Mutations in a nanobody designed against an Smr domain-containing protein

The target is an Smr domain-containing protein from Eubacteriales: MINRMDRVKRYGLDLSVDIHGMRAYAARCLLVQLLPLAARDRDAKVLIVIHGFHSGTVLRDMVRKELKSPFIKERRPGMTDGQTILVLNKKKQGPYL

The starting nanobody, numbered sequentially along its chain, is: QVQLVESGGGLVQAGGSLRLSCAASGYTSSINVMGWFRQAPGKEREGVAAMLLDFGIILYADSVKGRFTISRDKGKNTVYLQMDSLKPEDTATYYCAAYTMDSSGKEQWHWGQGTQVTVSS

In silico complex, binder last:
């Protein structure tokens, strides 16, 4: 385990992940692995993705337009341009996390 | 196909410790997530701990944070759950779980058969 990977946090009942500063490929891989867990979290209804926008929109566009996952029900802009809200698809397919 | 075999369950007194192991076999290169879930009689199965294998990111249920530690063997498809300061409330069948994505993009969870953990007061 790498302690510098404190990118995933509980935010109220929901989850957040900070991908800013990551290369787009690595950020995509992280989200692909995180989403099945987030969808099975007992409390979380959304995953808040913190991606930034200062240095360009590559991460934002990847999250808002390109990322595909059966665990994303809907995408919404966050409270800032540097955030996207992924509404989780929480279909009954097994136990919650 | 992925198969998961849990071991290490048993009977222990409150305050004690147990270590669970889960060995994955079969087509293991497609495993993205491994973790532990538990189910007590009359309750829904709930997540305990999980690890994003490529990133080393670990998530715990709030009820076990600080007491349980998930880890893995490097170079092997084995994950462990070290359970310390056990409470009667931790009594459950513990299941290993793995999430895979194959080359065709098919995604699914795989489950072990479970191992019983019983914590007596």
């Amino acid at each position: 385990m790498i302690n510098r990977m404190d990118r995933v946090k509980r935010y109220g009942l929901d989850l957040s992940v900070d991908i800013h500063g990551m290369r787009a490929y690595a950020a995509r891989c992280l989200l692909v692995q995180l989403l099945p867990l987030a969808a099975r979290d007992r409390d979380a209804k959304v995953l808040i993705v913190i991606h930034g926008f200062h240095s360009g929109t590559v991460l934002r566009d990847m999250v808002r337009k390109e990322l595909k996952s059966p665990f994303i029900k809907e995408r919404r802009p966050g409270m800032t341009d540097g955030q996207t809200i992924l509404v989780l698809n929480k279909k009954k397919q097994g136990p919650y996390l | 196909q992925v198969q998961l075999v849990e071991s290490g369950g048993g009977l222990v007194q409150a305050g004690g410790s147990l270590r669970l192991s889960c060995a994955a076999s079969g087509y293991t290169s497609s495993i993205n997530v491994m973790g532990w879930f538990r189910q007590a009689p009359g309750k829904e199965r709930e997540g305990v701990a999980a690890m994003l294998l490529d990133f080393g990111i670990i998530l715990y249920a709030d009820s076990v944070k600080g007491r349980f530690t998930i880890s893995r063997d490097k170079g092997k498809n084995t994950v462990y759950l070290q359970m310390d300061s056990l409470k009667p409330e931790d009594t459950a069948t513990y299941y290993c779980a793995a999430y895979t994505m194959d080359s065709s993009g098919k995604e699914q969870w795989h489950w072990g058969q479970g191992t019983q953990v019983t914590v007596s007061s």

All structures and outcomes here are computational predictions, and none is a laboratory measurement.

Trial 1 makes F55Y in the binder's CDR2, where F55 rests on the target's helical residues C29, L30 and Q33. Next to the parent sequence, the variant is predicted to bind far worse. No reliable pose emerges, and the added hydroxyl probably fits poorly against this largely nonpolar patch.

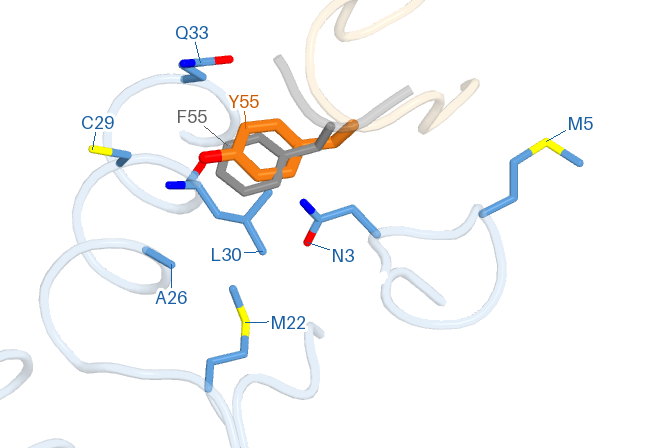
F55Y near target C29, L30 and Q33, with the old side chain gray, the new one orange and target residues blue. In every panel, a dashed line is a polar contact in that particular model; the text goes by what most predictions agree on, which may be fewer bonds.

Trial 2 combines V33T, D54N, I58M and W109L. V33 in CDR1 touches target Q33 and L37, and D54 in CDR2 hydrogen-bonds to target Q33. I58 has no steady partner, while W109 in CDR3 covers target P36, L37 and R40. The predicted effect on binding is a large impairment. The placement becomes uncertain, and no single mutation can be blamed.

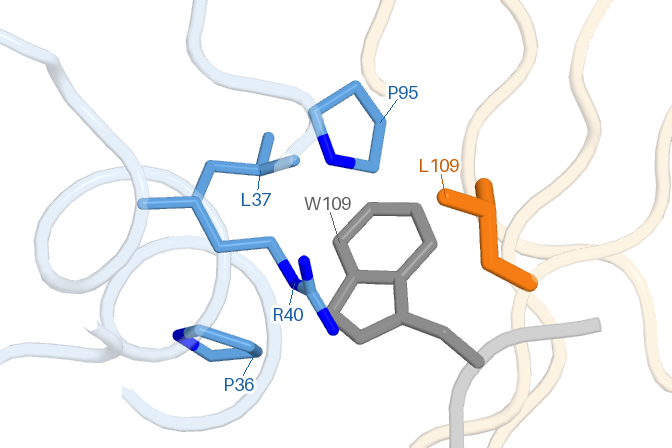
W109L with target P36, L37, R40 and P95.

Trial 3 makes I57F in CDR2, where I57 lies against target V8 and L30. For the binder carrying it, modelled association is disfavored relative to the parent sequence. F57 keeps these partners and reaches target M5 and R7, but binder V33 loses target Q33 and binder W109 loses target P36. The bulkier ring may nudge the other loops off the helix.

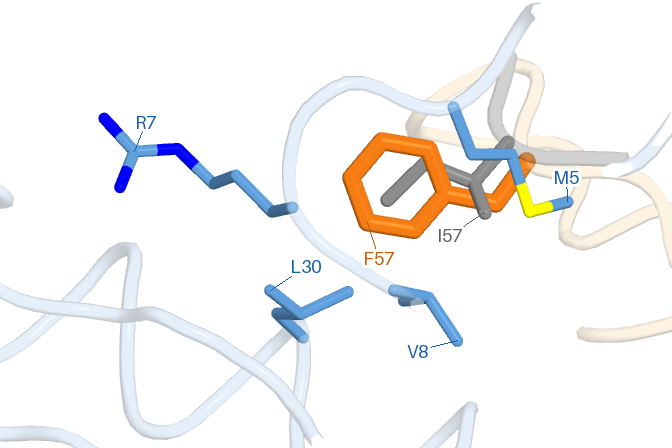
I57F with target M5, R7, V8 and L30.

Trial 4 combines N32L, Y99F and W109D. N32 in CDR1 touches target Q33, Y99 in CDR3 meets target P36 and F71, and W109 covers target P36, L37 and R40. The variant is predicted to bind about as well as the parent sequence, which is retained. In a shifted pose, L32 stays on target Q33, F99 moves to target R40, and D109 forms a salt bridge with that arginine. The charge pairing may offset the lost tryptophan packing.

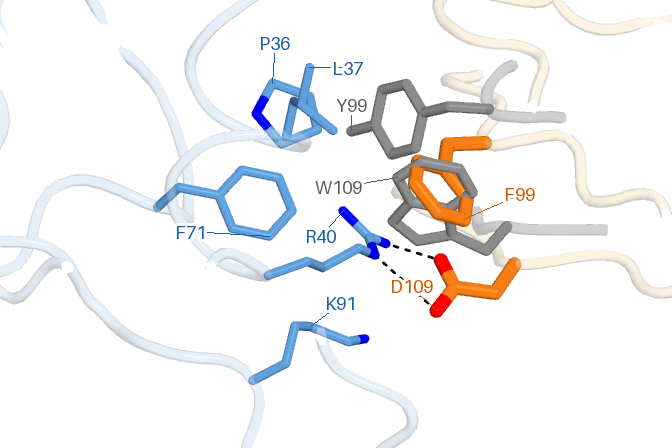
W109D and Y99F with target P36, L37, R40 and F71.

Trial 5 makes F55H, replacing the ring that sits on target C29, L30 and Q33. The computed result is a severe impairment of binding, with no dependable pose. Histidine, like tyrosine, is aromatic but more polar than phenylalanine, which suggests that the site needs a nonpolar ring.

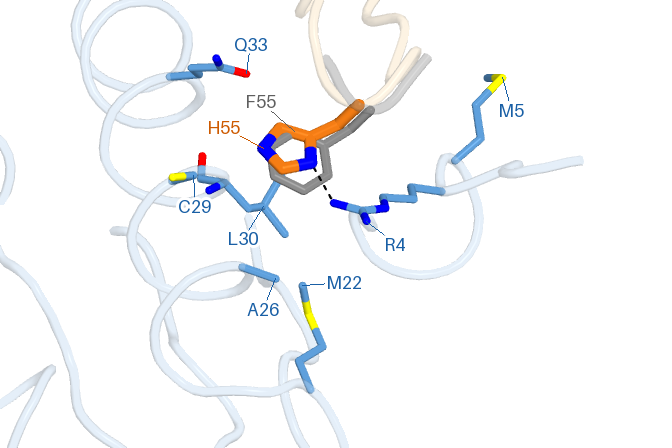
F55H with target A26, C29, L30 and Q33.

Trial 6 makes L52N in CDR2, where L52 nestles against target Q33, L34 and L37. Predicted association is strongly disfavored relative to the parent sequence. The binder finds no settled position, plausibly because a polar amide is costly to bury against the target's leucines.

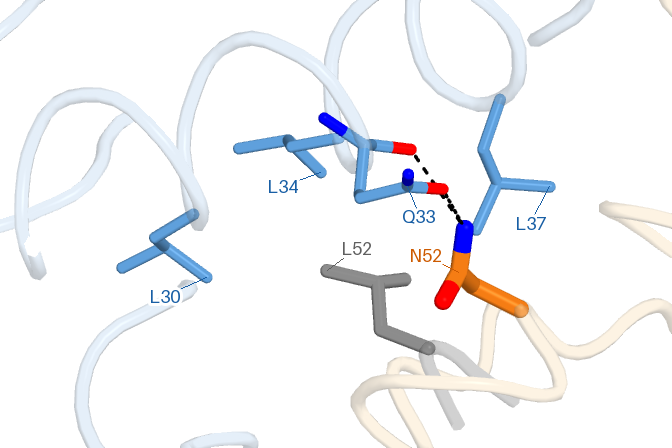
L52N with target L30, Q33, L34 and L37.

Trial 7 combines I31R, N32L and V33F in CDR1 with Y99F. I31 has no steady partner, N32 touches target Q33, V33 meets target Q33 and L37, and Y99 meets target P36 and F71. The variant is predicted to bind better and becomes the parent sequence. F33 now lies over target P36 and L37, both of which binder W109 leaves. L32 and F99 keep the old partners, and R31 gains none. Elsewhere, binder L59 reaches target L15, and binder E107 forms a salt bridge with target K92. An aromatic ring on the nonpolar helix face is a plausible benefit, but the trial does not isolate it.

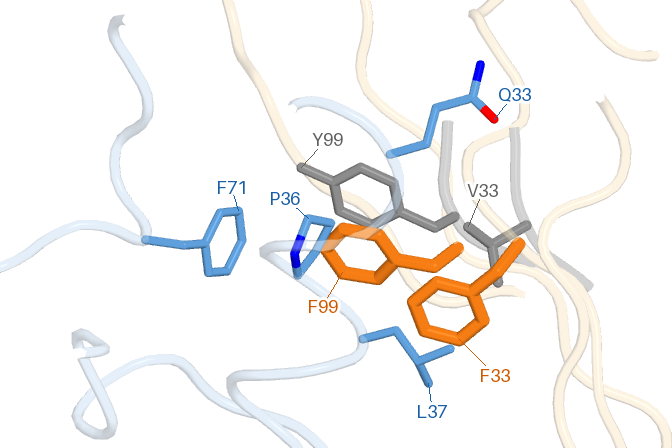
V33F and Y99F with target Q33, P36, L37 and F71.

Trial 8 combines L52V, F55L, G56R and I57N in CDR2. L52 and F55 cover the target helix between C29 and L37, G56 grazes target M5, and I57 meets target V8 and L30. The modelled effect on binding is a large impairment, and the pose is unresolved. Smaller side chains at 52 and 55 and a polar one at 57 may together erode the hydrophobic contact.

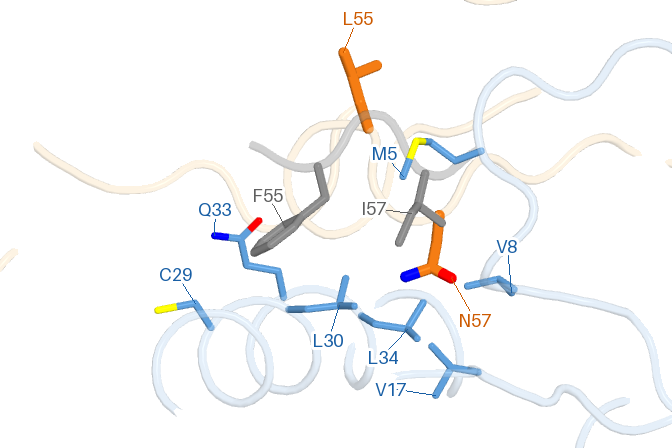
F55L and I57N, overlaid on the parent pose, with target V8, C29, L30 and Q33.

Trial 9 makes F99L, where F99 touches target P36 and F71. For this binder, computed association is disfavored relative to the parent sequence. L99 retains only target P36 and the pose shifts, separating binder F33, L59 and E107 from target P36, L97 and K92, respectively. A larger, flat ring at 99 probably helps seat the binder.

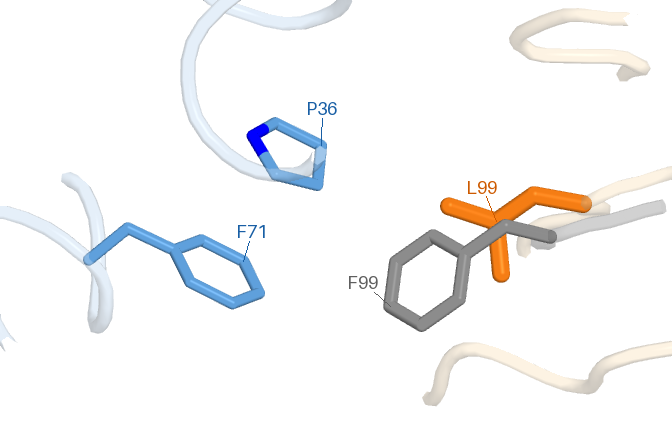
F99L with target P36 and F71.

Trial 10 combines E107Y, Q108S and W109D in CDR3. E107 forms a salt bridge with target K92, and Q108 has no steady partner. W109 touches target R40, G94 and P95 and hydrogen-bonds to the backbone of target Q93. The variant is predicted to bind better than the parent sequence and replaces it. Y107 lies on target P70 and F71, D109 pairs with target R40, and S108 stays free. Binder R45 and M101 regain target P95 and V32, respectively, while binder I57 loses target L30. Ring packing and charge pairing may both help, although their shares cannot be separated.

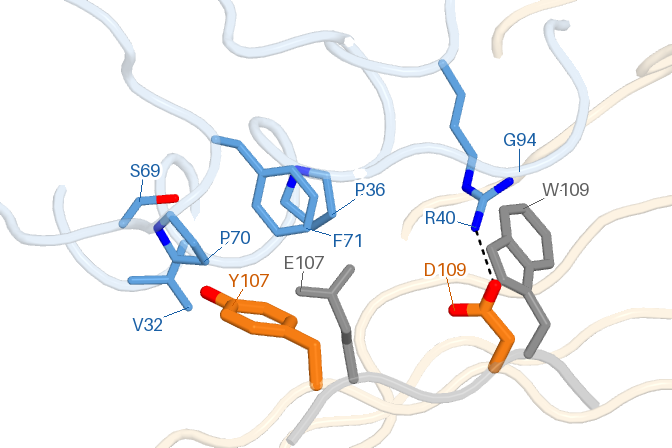
E107Y and W109D with target R40, P70 and F71.

Trial 11 combines F33I, F55N and L59Y. F33 covers target P36 and L37, F55 covers target C29, L30 and Q33, and L59 in CDR2 sits among target L15, L37 and L97. The prediction is a severe impairment of binding, without a credible pose. Removing the rings from the helix could account for it, as could crowding at 59.

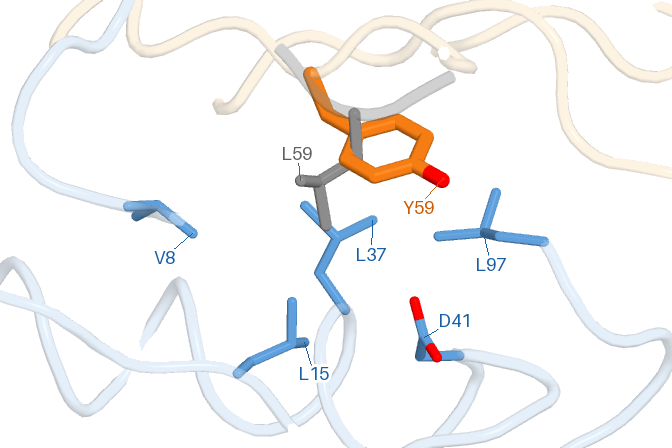
L59Y with target L15, L37 and L97.

Trial 12 combines F33Q, D54Q and F55D. The phenylalanines lie along the target helix between C29 and L37, and D54 hydrogen-bonds to target Q33. Modelled association is strongly disfavored relative to the parent sequence. The binder adopts a different pose, in which its Q33 hydrogen-bonds to the backbone of target P77, while Q54 hydrogen-bonds to target R76 and D55 forms a salt bridge with it. These polar links apparently cannot replace the nonpolar packing.

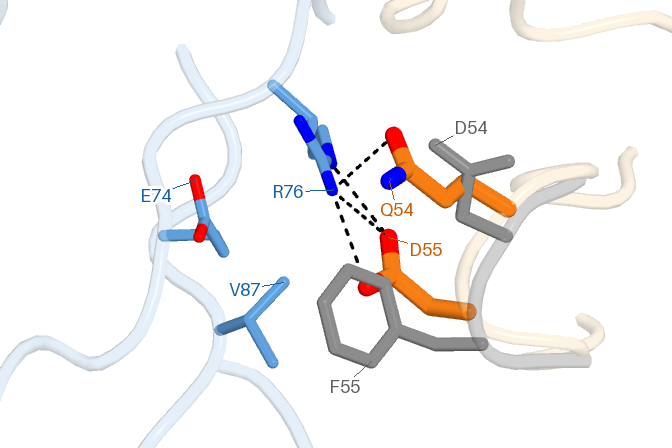
F55D and D54Q, with the old binder overlaid on the new pose, near target E74, R76 and V87.

Trial 13 combines F33K, G56Q, I57A and L59I. F33 covers target P36 and L37, G56 has no steady partner, I57 touches target V8, and L59 meets target L15, L37 and L97. Next to the parent sequence, the variant is expected to bind far worse. Its placement is unreliable. A charge facing the nonpolar helix and reduced bulk at 57 are possible causes.

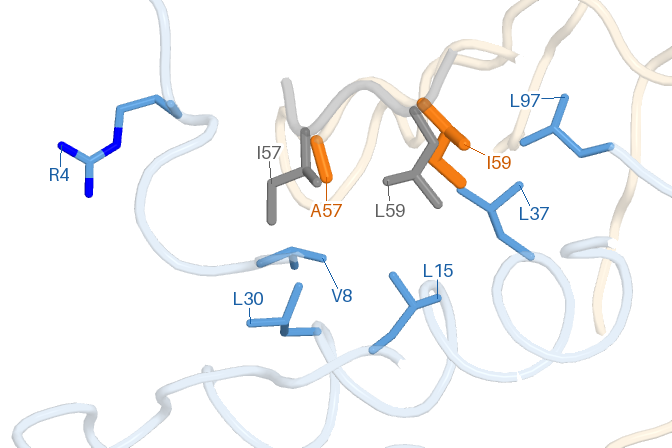
L59I and I57A, overlaid on the parent pose, with target V8, L15, L37 and L97.

Trial 14 makes L53F in CDR2, where L53 only brushes target Q33. The predicted effect on binding is an improvement, and the variant becomes the parent sequence. The backbones of binder F53 and D54 now hydrogen-bond to target Q33, and binder I57 regains target L30. Because the new bonds come from the main chain, the ring probably acts indirectly by adjusting the loop's shape.

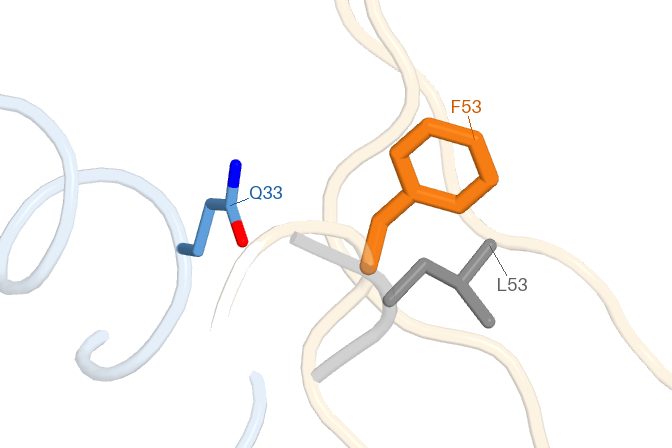
L53F with target Q33.

Trial 15 makes I58M at a CDR2 position with no steady target contact. Computed association is on par with the parent sequence, which is kept. M58 reaches target M5, and binder L32 picks up target P36, but these additions appear to contribute little.

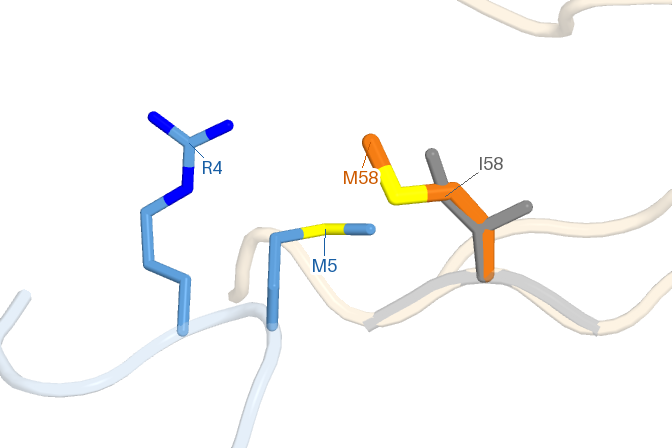
I58M with target R4 and M5.

Trial 16 combines L32Y, F55I and L59E. L32 touches target Q33, F55 covers target C29, L30 and Q33, and L59 meets target L15, L37 and L97. The variant is predicted to bind far worse than the parent sequence. No clear pose forms. A carboxylate among leucines is likely unfavorable, and the loss of the ring at 55 may add to the cost.

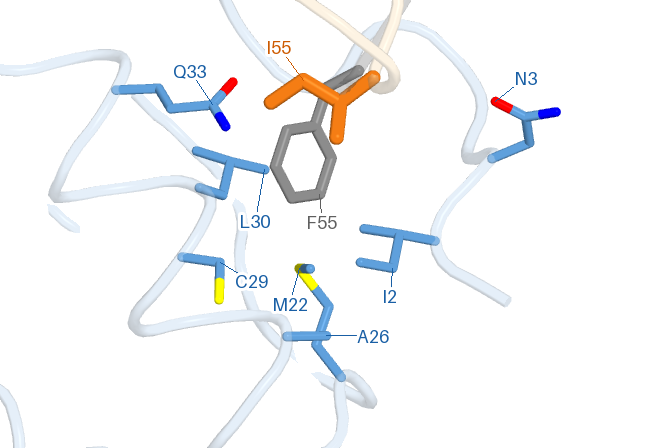
F55I, overlaid on the parent pose, with target C29, L30 and Q33.

Trial 17 combines A50M, L52K, D54S and F55N in CDR2. A50 touches target L37, L52 meets target Q33 and L34, D54 hydrogen-bonds to target Q33, and F55 covers target C29, L30 and Q33. The modelled result is a large impairment of binding, with no trustworthy pose. This agrees with the single polar mutations at 52 and 55, though the individual effects here are unknown.

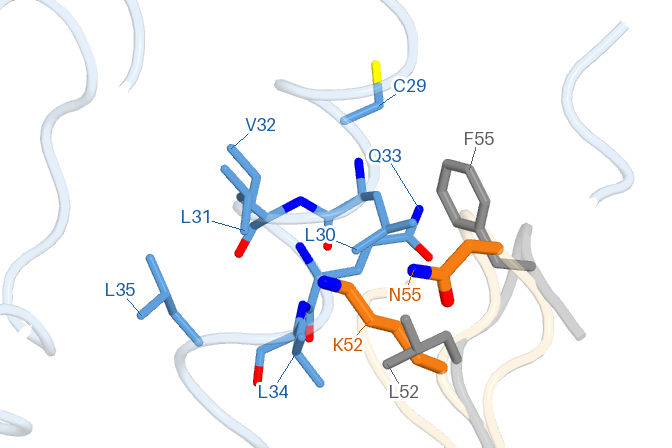
F55N and L52K, overlaid on the parent pose, with target C29, L30, Q33 and L34.

The best design comes from trial 14 and carries I31R, N32L, V33F, L53F, Y99F, E107Y, Q108S and W109D. It has a confidently modelled interface and is predicted to bind far better than the starting nanobody: QVQLVESGGGLVQAGGSLRLSCAASGYTSSRLFMGWFRQAPGKEREGVAAMLFDFGIILYADSVKGRFTISRDKGKNTVYLQMDSLKPEDTATYYCAAFTMDSSGKYSDHWGQGTQVTVSS

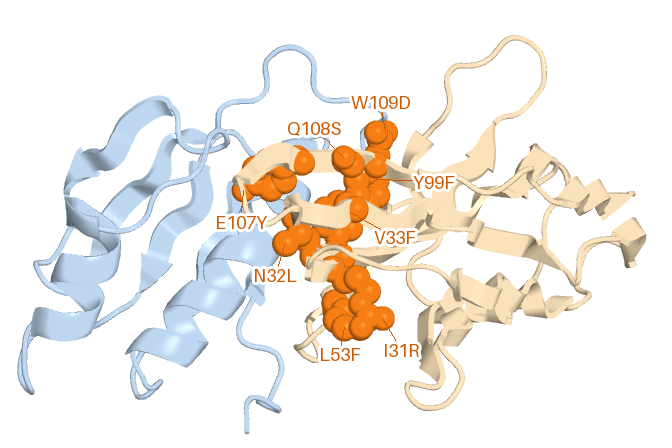
The final complex, with the target pale blue, the binder pale orange and side chains that differ from the start as orange spheres.

Against this target, the predictions favor nonpolar coverage of the helix face from C29 to L37, with hydrogen bonds to its Q33. Single mutations support phenylalanine at binder position 55, leucine over asparagine at 52, isoleucine over phenylalanine at 57, and phenylalanine over leucine at both 53 and 99. Evidence from combined mutations is less direct, but it favors binder F33 over target P36 and L37, binder D54 beside target Q33, binder L59 among the target's leucines, and binder Y107 on target P70 and F71. Aspartate is accepted at 109, although its salt bridge with target R40 is not a steady feature of the final model, where binder F99 lies against that arginine.

The binder's framework, unchanged throughout, also takes part. F37, R45 and W111 surround target P95, G47 makes a backbone hydrogen bond with target Y96, and E46 pairs with target R42. The predictions argue chiefly against polar or charged side chains at binder positions 52 and 55, and probably at 33 and 59, and against an aromatic ring at 57 or the loss of one at 99.